Side-chain swaps in a minibinder against a Catenovulum protein

The target was the polymerase beta nucleotidyltransferase domain-containing protein from Catenovulum.

Target sequence: MIIERLKEILNQQPELEIAILYGSAVNGKMRPDSDVDIAVLFNQPLNTSQKLTLASQLEKQLNRSIDLTDLSNLNGTILKQVLSKGVVLIENDKDAKEKLISKMIYNQADMMPYVIRTLKERQKRFLHG

Starting binder sequence: SEKWERYKEELEELMREFKSGSIRDVLRFAYDLVEFYMENPEDEELEEKIEEIVEDLKFLLNR

Structure prediction before any mutation:
Amino acid sequence: MIIERLKEILNQQPELEIAILYGSAVNGKMRPDSDVDIAVLFNQPLNTSQKLTLASQLEKQLNRSIDLTDLSNLNGTILKQVLSKGVVLIENDKDAKEKLISKMIYNQADMMPYVIRTLKERQKRFLHG
Amino acid sequence: SEKWERYKEELEELMREFKSGSIRDVLRFAYDLVEFYMENPEDEELEEKIEEIVEDLKFLLNR
Repeated sequence: MIIERLKEILNQQPELEIAILYGSAVNGKMRPDSDVDIAVLFNQPLNTSQKLTLASQLEKQLNRSIDLTDLSNLNGTILKQVLSKGVVLIENDKDAKEKLISKMIYNQADMMPYVIRTLKERQKRFLHG
Repeated sequence: SEKWERYKEELEELMREFKSGSIRDVLRFAYDLVEFYMENPEDEELEEKIEEIVEDLKFLLNR
């Protein structure tokens, strides 16, 4: 029910590309006083006012505290957690999701500098070929 | 080894599904990592990192 209402409200947002539910709501351990964690990606990063407006709208319509995060600002372990453990509610742009997955994988690979240097040289030739 | 050949096959199957764009490039990158390790199988730290990358891709793209 809460998920269906989230999708309804989020589907009304122009320029929304991705919405992912994560945290306690996904684990089935929702407490009445815990936040509903939502990560969103729009075609442009959200400024503070836009984040507050969307969060307030969601809180009012769901009668729940909302923790809203902009996916464009996530990196490292948090980005991996959201993409790996989260439930995708909205996916209006497959290319945007693929770019986030790509970002996550390349972040993992930066711990292998010798191999990355070698493969980047091969990738460079492919792009210029 | 059977594990690494299996990874190559799974990545090739995904590359047939994702024919262009960022995911195709990352799948090719992961495939090249697997091949590199199979030719140089002496580094356990490298093995763990490649496994993590392959398993993350399989999980995220097969959902």

All structures and effects on binding described here came from computation rather than measurement.

Candidate 1. Swapping the binder's Leu61 to Phe was predicted to weaken binding greatly. Near the end of helix 3, the leucine had only grazed target Ile101. With phenylalanine the binder could not be placed reliably, perhaps because the ring lacked room. The starting design remained the running best.

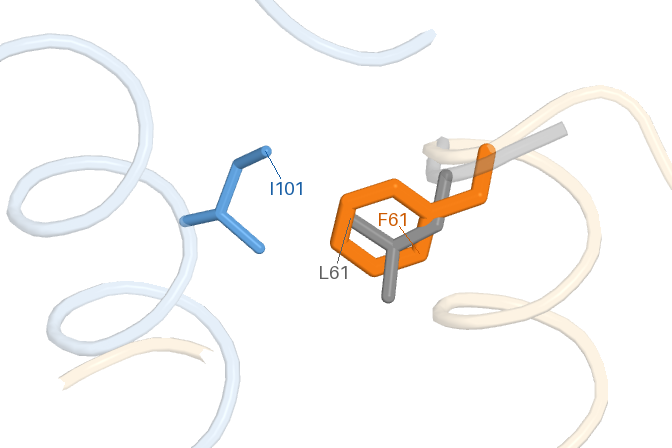
Leu61 to Phe, overlaid on the earlier pose beside target Ile101, with the old side chain gray, the new one orange and target residues blue. Throughout, dashed lines are the polar contacts of just the one model drawn; some don't hold up in repeat predictions, and the text doesn't count them.

Candidate 2. With Phe29 to Val, in binder helix 2, the modelled interface deteriorated sharply. The ring had lain against target Tyr106, Ala109, Ile116 and Leu119. Valine was probably too short to span this hydrophobic patch, and no dependable bound arrangement emerged.

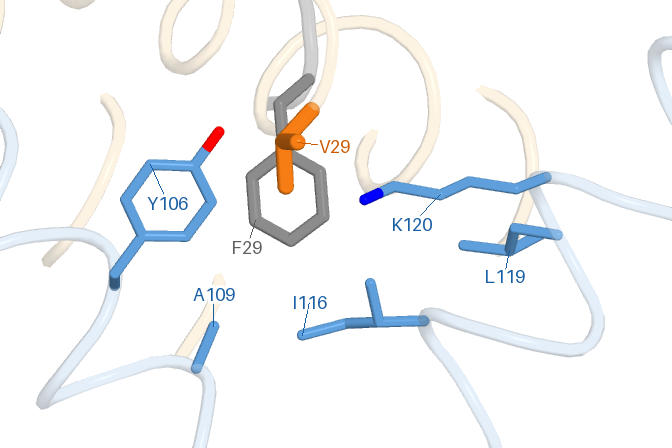
Phe29 to Val, with target Tyr106, Ala109, Ile116 and Leu119.

Candidate 3. Lys49 to Gln, in binder helix 3, was expected to help and joined the running best. Both side chains rested on target Met112, whose nonpolar surface may prefer an uncharged neighbour. Elsewhere, binder Ser22 gained hydrogen bonding to target Ser102 while binder Leu33 left target Val115, so the benefit may have been indirect.

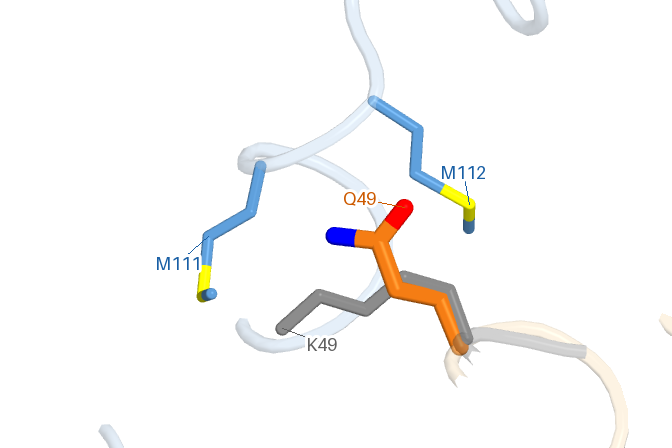
Lys49 to Gln, beside target Met111 and Met112.

Candidate 4. Changing the binder's last residue, Arg63, to Gln was predicted to weaken binding. Arginine had hydrogen-bonded to the backbone of target Leu83, whereas the shorter glutamine found no lasting partner. A new hydrogen bond between binder Asp43 and target Tyr114 apparently did not compensate.

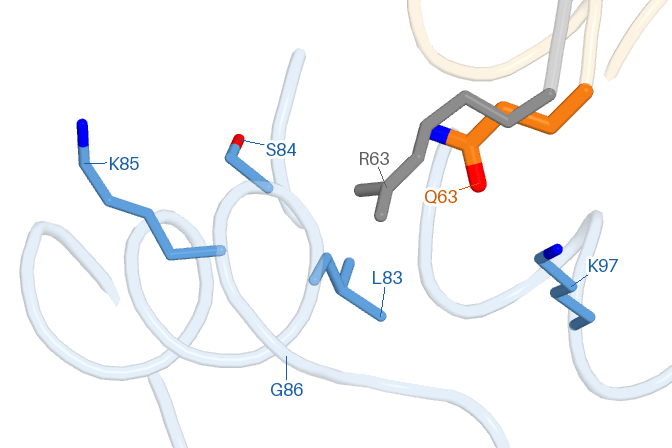
Arg63 to Gln, near target Leu83, Ser84, Lys85 and Gly86.

Candidate 5. Ile50 to Val, in binder helix 3, left the modelled interface about as good as before and was not kept. Removing a methyl group cost the contact with target Met112, while binder Phe36 picked up target Arg122. Either the lost contact mattered little or the gain offset it.

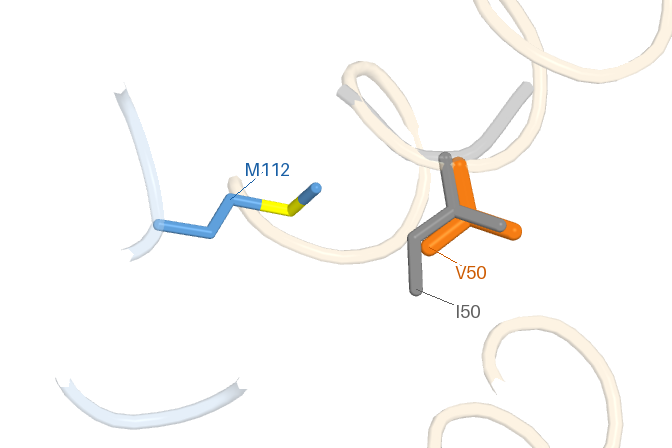
Ile50 to Val, beside target Met112.

Candidate 6. Ile53 to Arg was expected to hurt badly. From binder helix 3, isoleucine had nestled against target Ile105, Gln108 and Ala109. Arginine gave no trustworthy complex, plausibly because it forced a long, charged side chain into a mostly nonpolar site.

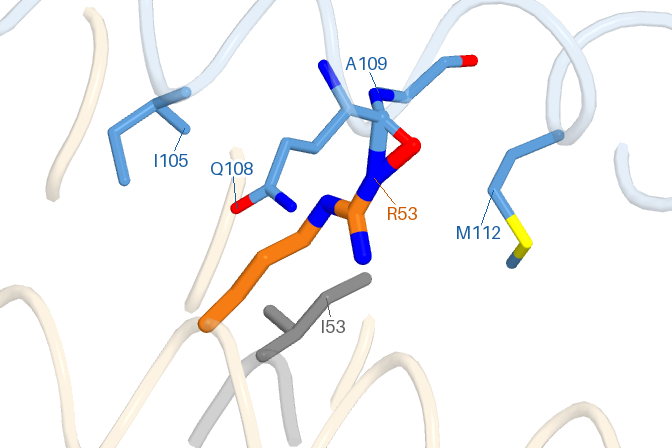
Ile53 to Arg, among target Ile105, Gln108, Ala109 and Met112.

Candidate 7. Val26 to Ser and Leu33 to Phe came together in binder helix 2, and the modelled interface deteriorated severely. Valine had touched target Ser102, Ile105 and Tyr106, and leucine target Met112. Afterwards the binder's placement was uncertain. Lost hydrophobic packing at 26 or crowding at 33 could explain this, but the pair did not separate them.

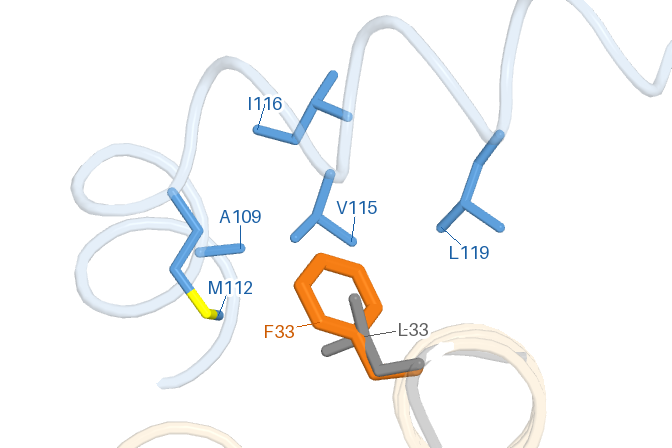
Leu33 to Phe, with target Met112, Val115, Ile116 and Leu119.

Candidate 8. The binder's Val26 to Ile swap was predicted to weaken binding. Isoleucine still met target Ser102, Ile105 and Tyr106, and binder Phe29 gained target Ile105. However, binder Phe18 left target Glu98, and binder Ser22 lost a hydrogen bond to target Ser102. The extra bulk may have nudged these neighbours away.

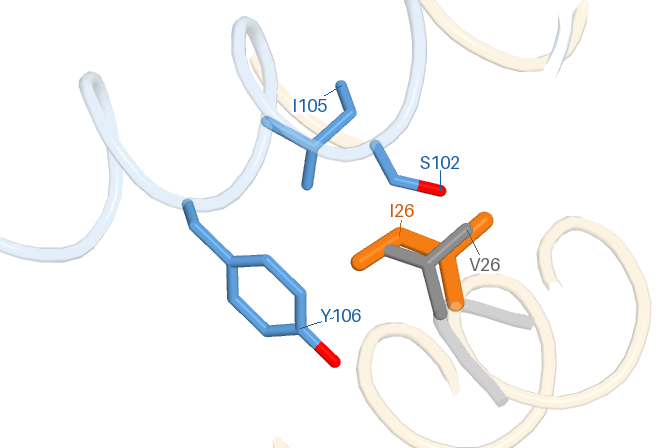
Val26 to Ile, against target Ser102, Ile105 and Tyr106.

Candidate 9. Taking binder Gln49 to Leu was expected to hurt considerably. Although hydrophobic, leucine did not hold glutamine's contact with target Met112. The binder shifted, its Ser22 losing a hydrogen bond to target Ser102, and its Phe36 and Ile53 parting from target Val115 and Ala109, respectively.

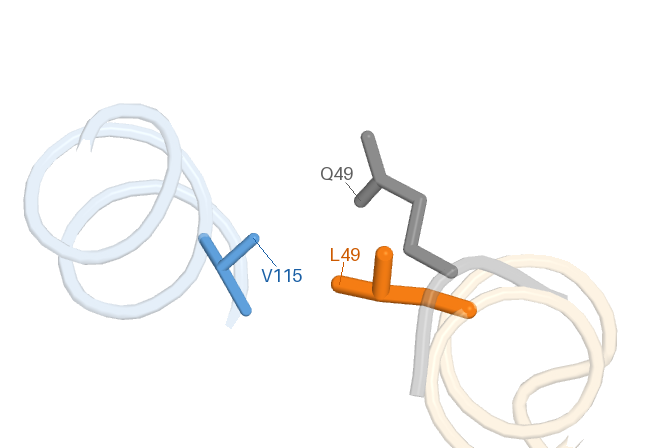
Gln49 to Leu, with target Val115 and the earlier binder overlaid on the new pose.

Candidate 10. The modelled interface, after Asp56 to Met in binder helix 3, deteriorated markedly. Aspartate had formed a salt bridge with target Lys80 and a hydrogen bond with target Gln108 while touching target Met104. Methionine kept only the Met104 contact, so the missing polar interactions were the likely cause.

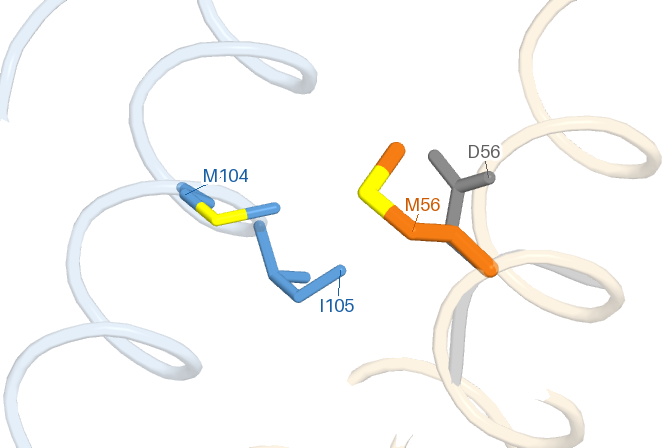
Asp56 to Met, near target Met104 and Ile105, with the earlier binder overlaid on the new pose.

Candidate 11. Binder Gln49 to Tyr was predicted to weaken binding substantially. The ring reached target Met111 as well as Met112, but binder Asp32 lost target Leu119 and binder Leu33 lost target Met112. A local gain in packing may have come at the neighbouring helix's expense.

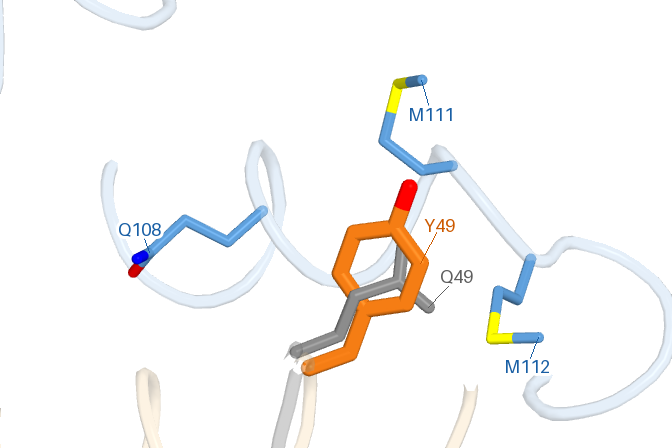
Gln49 to Tyr, with target Gln108, Met111 and Met112.

Candidate 12. With Ile23 to Ala, in binder helix 2, the modelled interface improved, giving a new running best. Alanine kept target Glu98 but gave up target Ile101. Binder Ser22 traded hydrogen bonding with target Ser102 for packing against target Lys99, and binder Phe29 reached target Ile105. The smaller side chain perhaps let the helix settle differently.

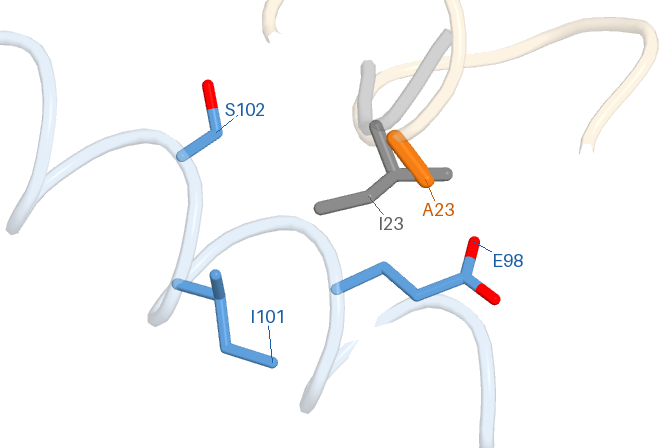
Ile23 to Ala, near target Glu98, Ile101 and Ser102.

Candidate 13. Together, the binder swaps Ser22 to Ala and Ile53 to Leu were predicted to strengthen binding, and both entered the running best. Alanine stayed against target Lys99, while leucine kept target Ile105, Gln108 and Ala109 and added Met112. Both new residues generally suit helices better than their predecessors, but neither swap could be credited alone.

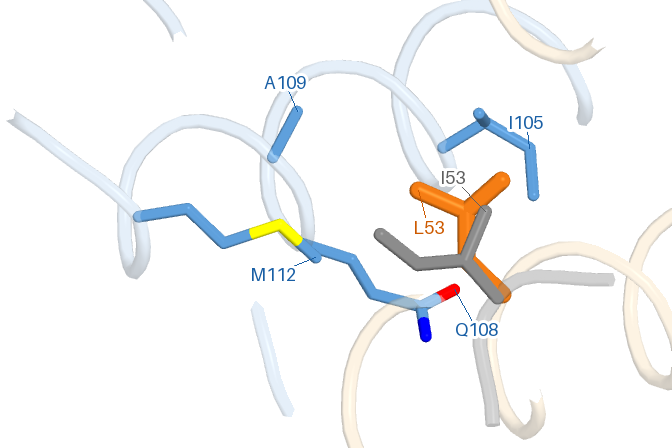
Ile53 to Leu, among target Ile105, Gln108, Ala109 and Met112.

Candidate 14. Phe36 to Val, in binder helix 2, was expected to make little difference and was not carried forward. Valine retained target Thr118 and Leu119 but no longer reached Tyr114 or Val115. In possible compensation, binder Leu33 met target Val115, and binder Glu35 formed a salt bridge with target Arg122.

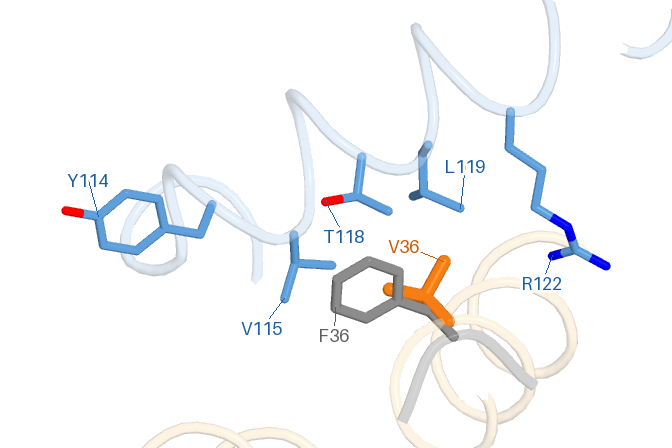
Phe36 to Val, with target Tyr114, Val115, Thr118, Leu119 and Arg122.

Candidate 15. Swapping binder Leu33 to Tyr was expected to hurt greatly. Leucine had leaned on target Leu119, and with tyrosine no convincing docked structure was found. The larger ring and its polar hydroxyl may have fitted this hydrophobic surface poorly.

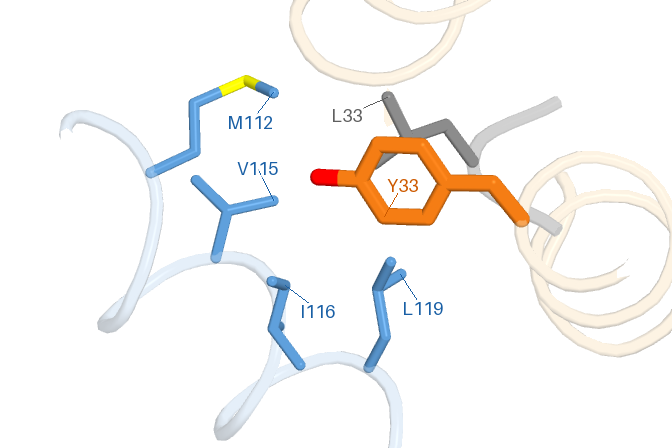
Leu33 to Tyr, near target Met112, Val115, Ile116 and Leu119.

Candidate 16. When Phe18 to His, in a binder loop, accompanied Leu33 to Tyr, the modelled interface deteriorated steeply. Histidine only brushed target Glu98, where phenylalanine had packed. Tyrosine met target Val115 and Leu119, but binder Leu46, Ile50 and Leu53 lost target Val115, Met112 and Ala109, respectively, suggesting that helix 3 was disturbed. Tyrosine alone had already fared poorly, so histidine's share remained unclear.

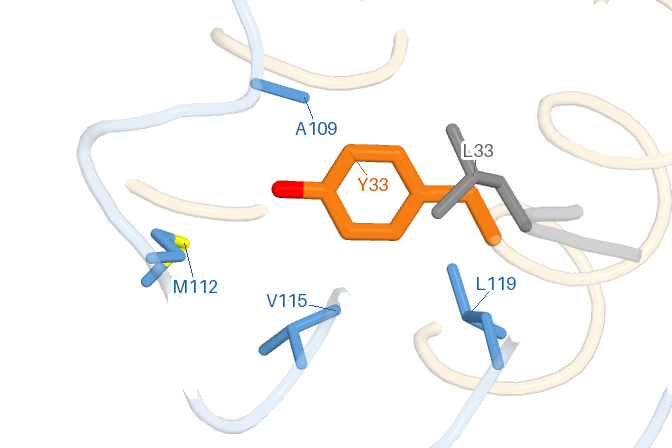
Leu33 to Tyr, with target Ala109, Met112, Val115 and Leu119.

The best design overall was candidate 13, which carried Ser22 to Ala, Ile23 to Ala, Lys49 to Gln and Ile53 to Leu. Its interface was modelled with confidence and was much improved over the start.

Final binder sequence: SEKWERYKEELEELMREFKSGAARDVLRFAYDLVEFYMENPEDEELEEQIEELVEDLKFLLNR

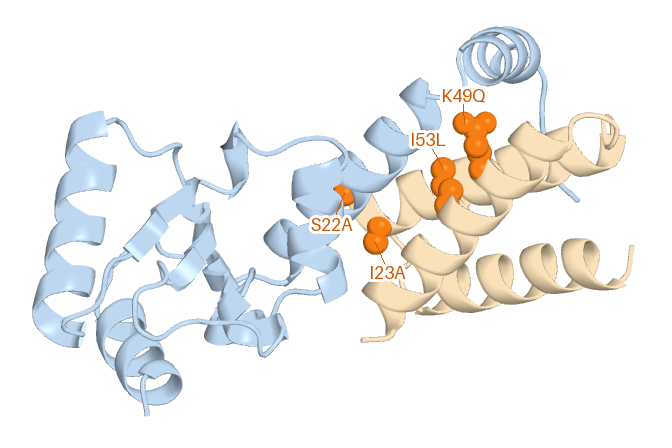
The final complex, with the target pale blue, the binder pale orange and side chains that differ from the start as orange spheres.

For this target, the predictions favored closely fitted hydrophobic side chains along the surface from target Ile101 to Leu119. On the binder, that meant compact valine at 26, an aromatic ring at 29, leucine at 33, and leucine or isoleucine at 53. Binder Leu57 and Leu60 also packed there but were never varied. Among polar contacts, the predictions favored binder Asp56 pairing with target Lys80 and Gln108, and binder Arg63 reaching the target backbone around Leu83. They preferred alanine to isoleucine at binder position 23, and glutamine to lysine, leucine or tyrosine at 49, while 36 and 50 each tolerated valine.

The binder changes they disfavored were aromatic rings at 33 or 61, arginine at 53, extra bulk at 26, a small side chain at 29, and loss of the polar contacts at 56 or 63. Making a side chain larger or more hydrophobic was no dependable route to stronger predicted binding.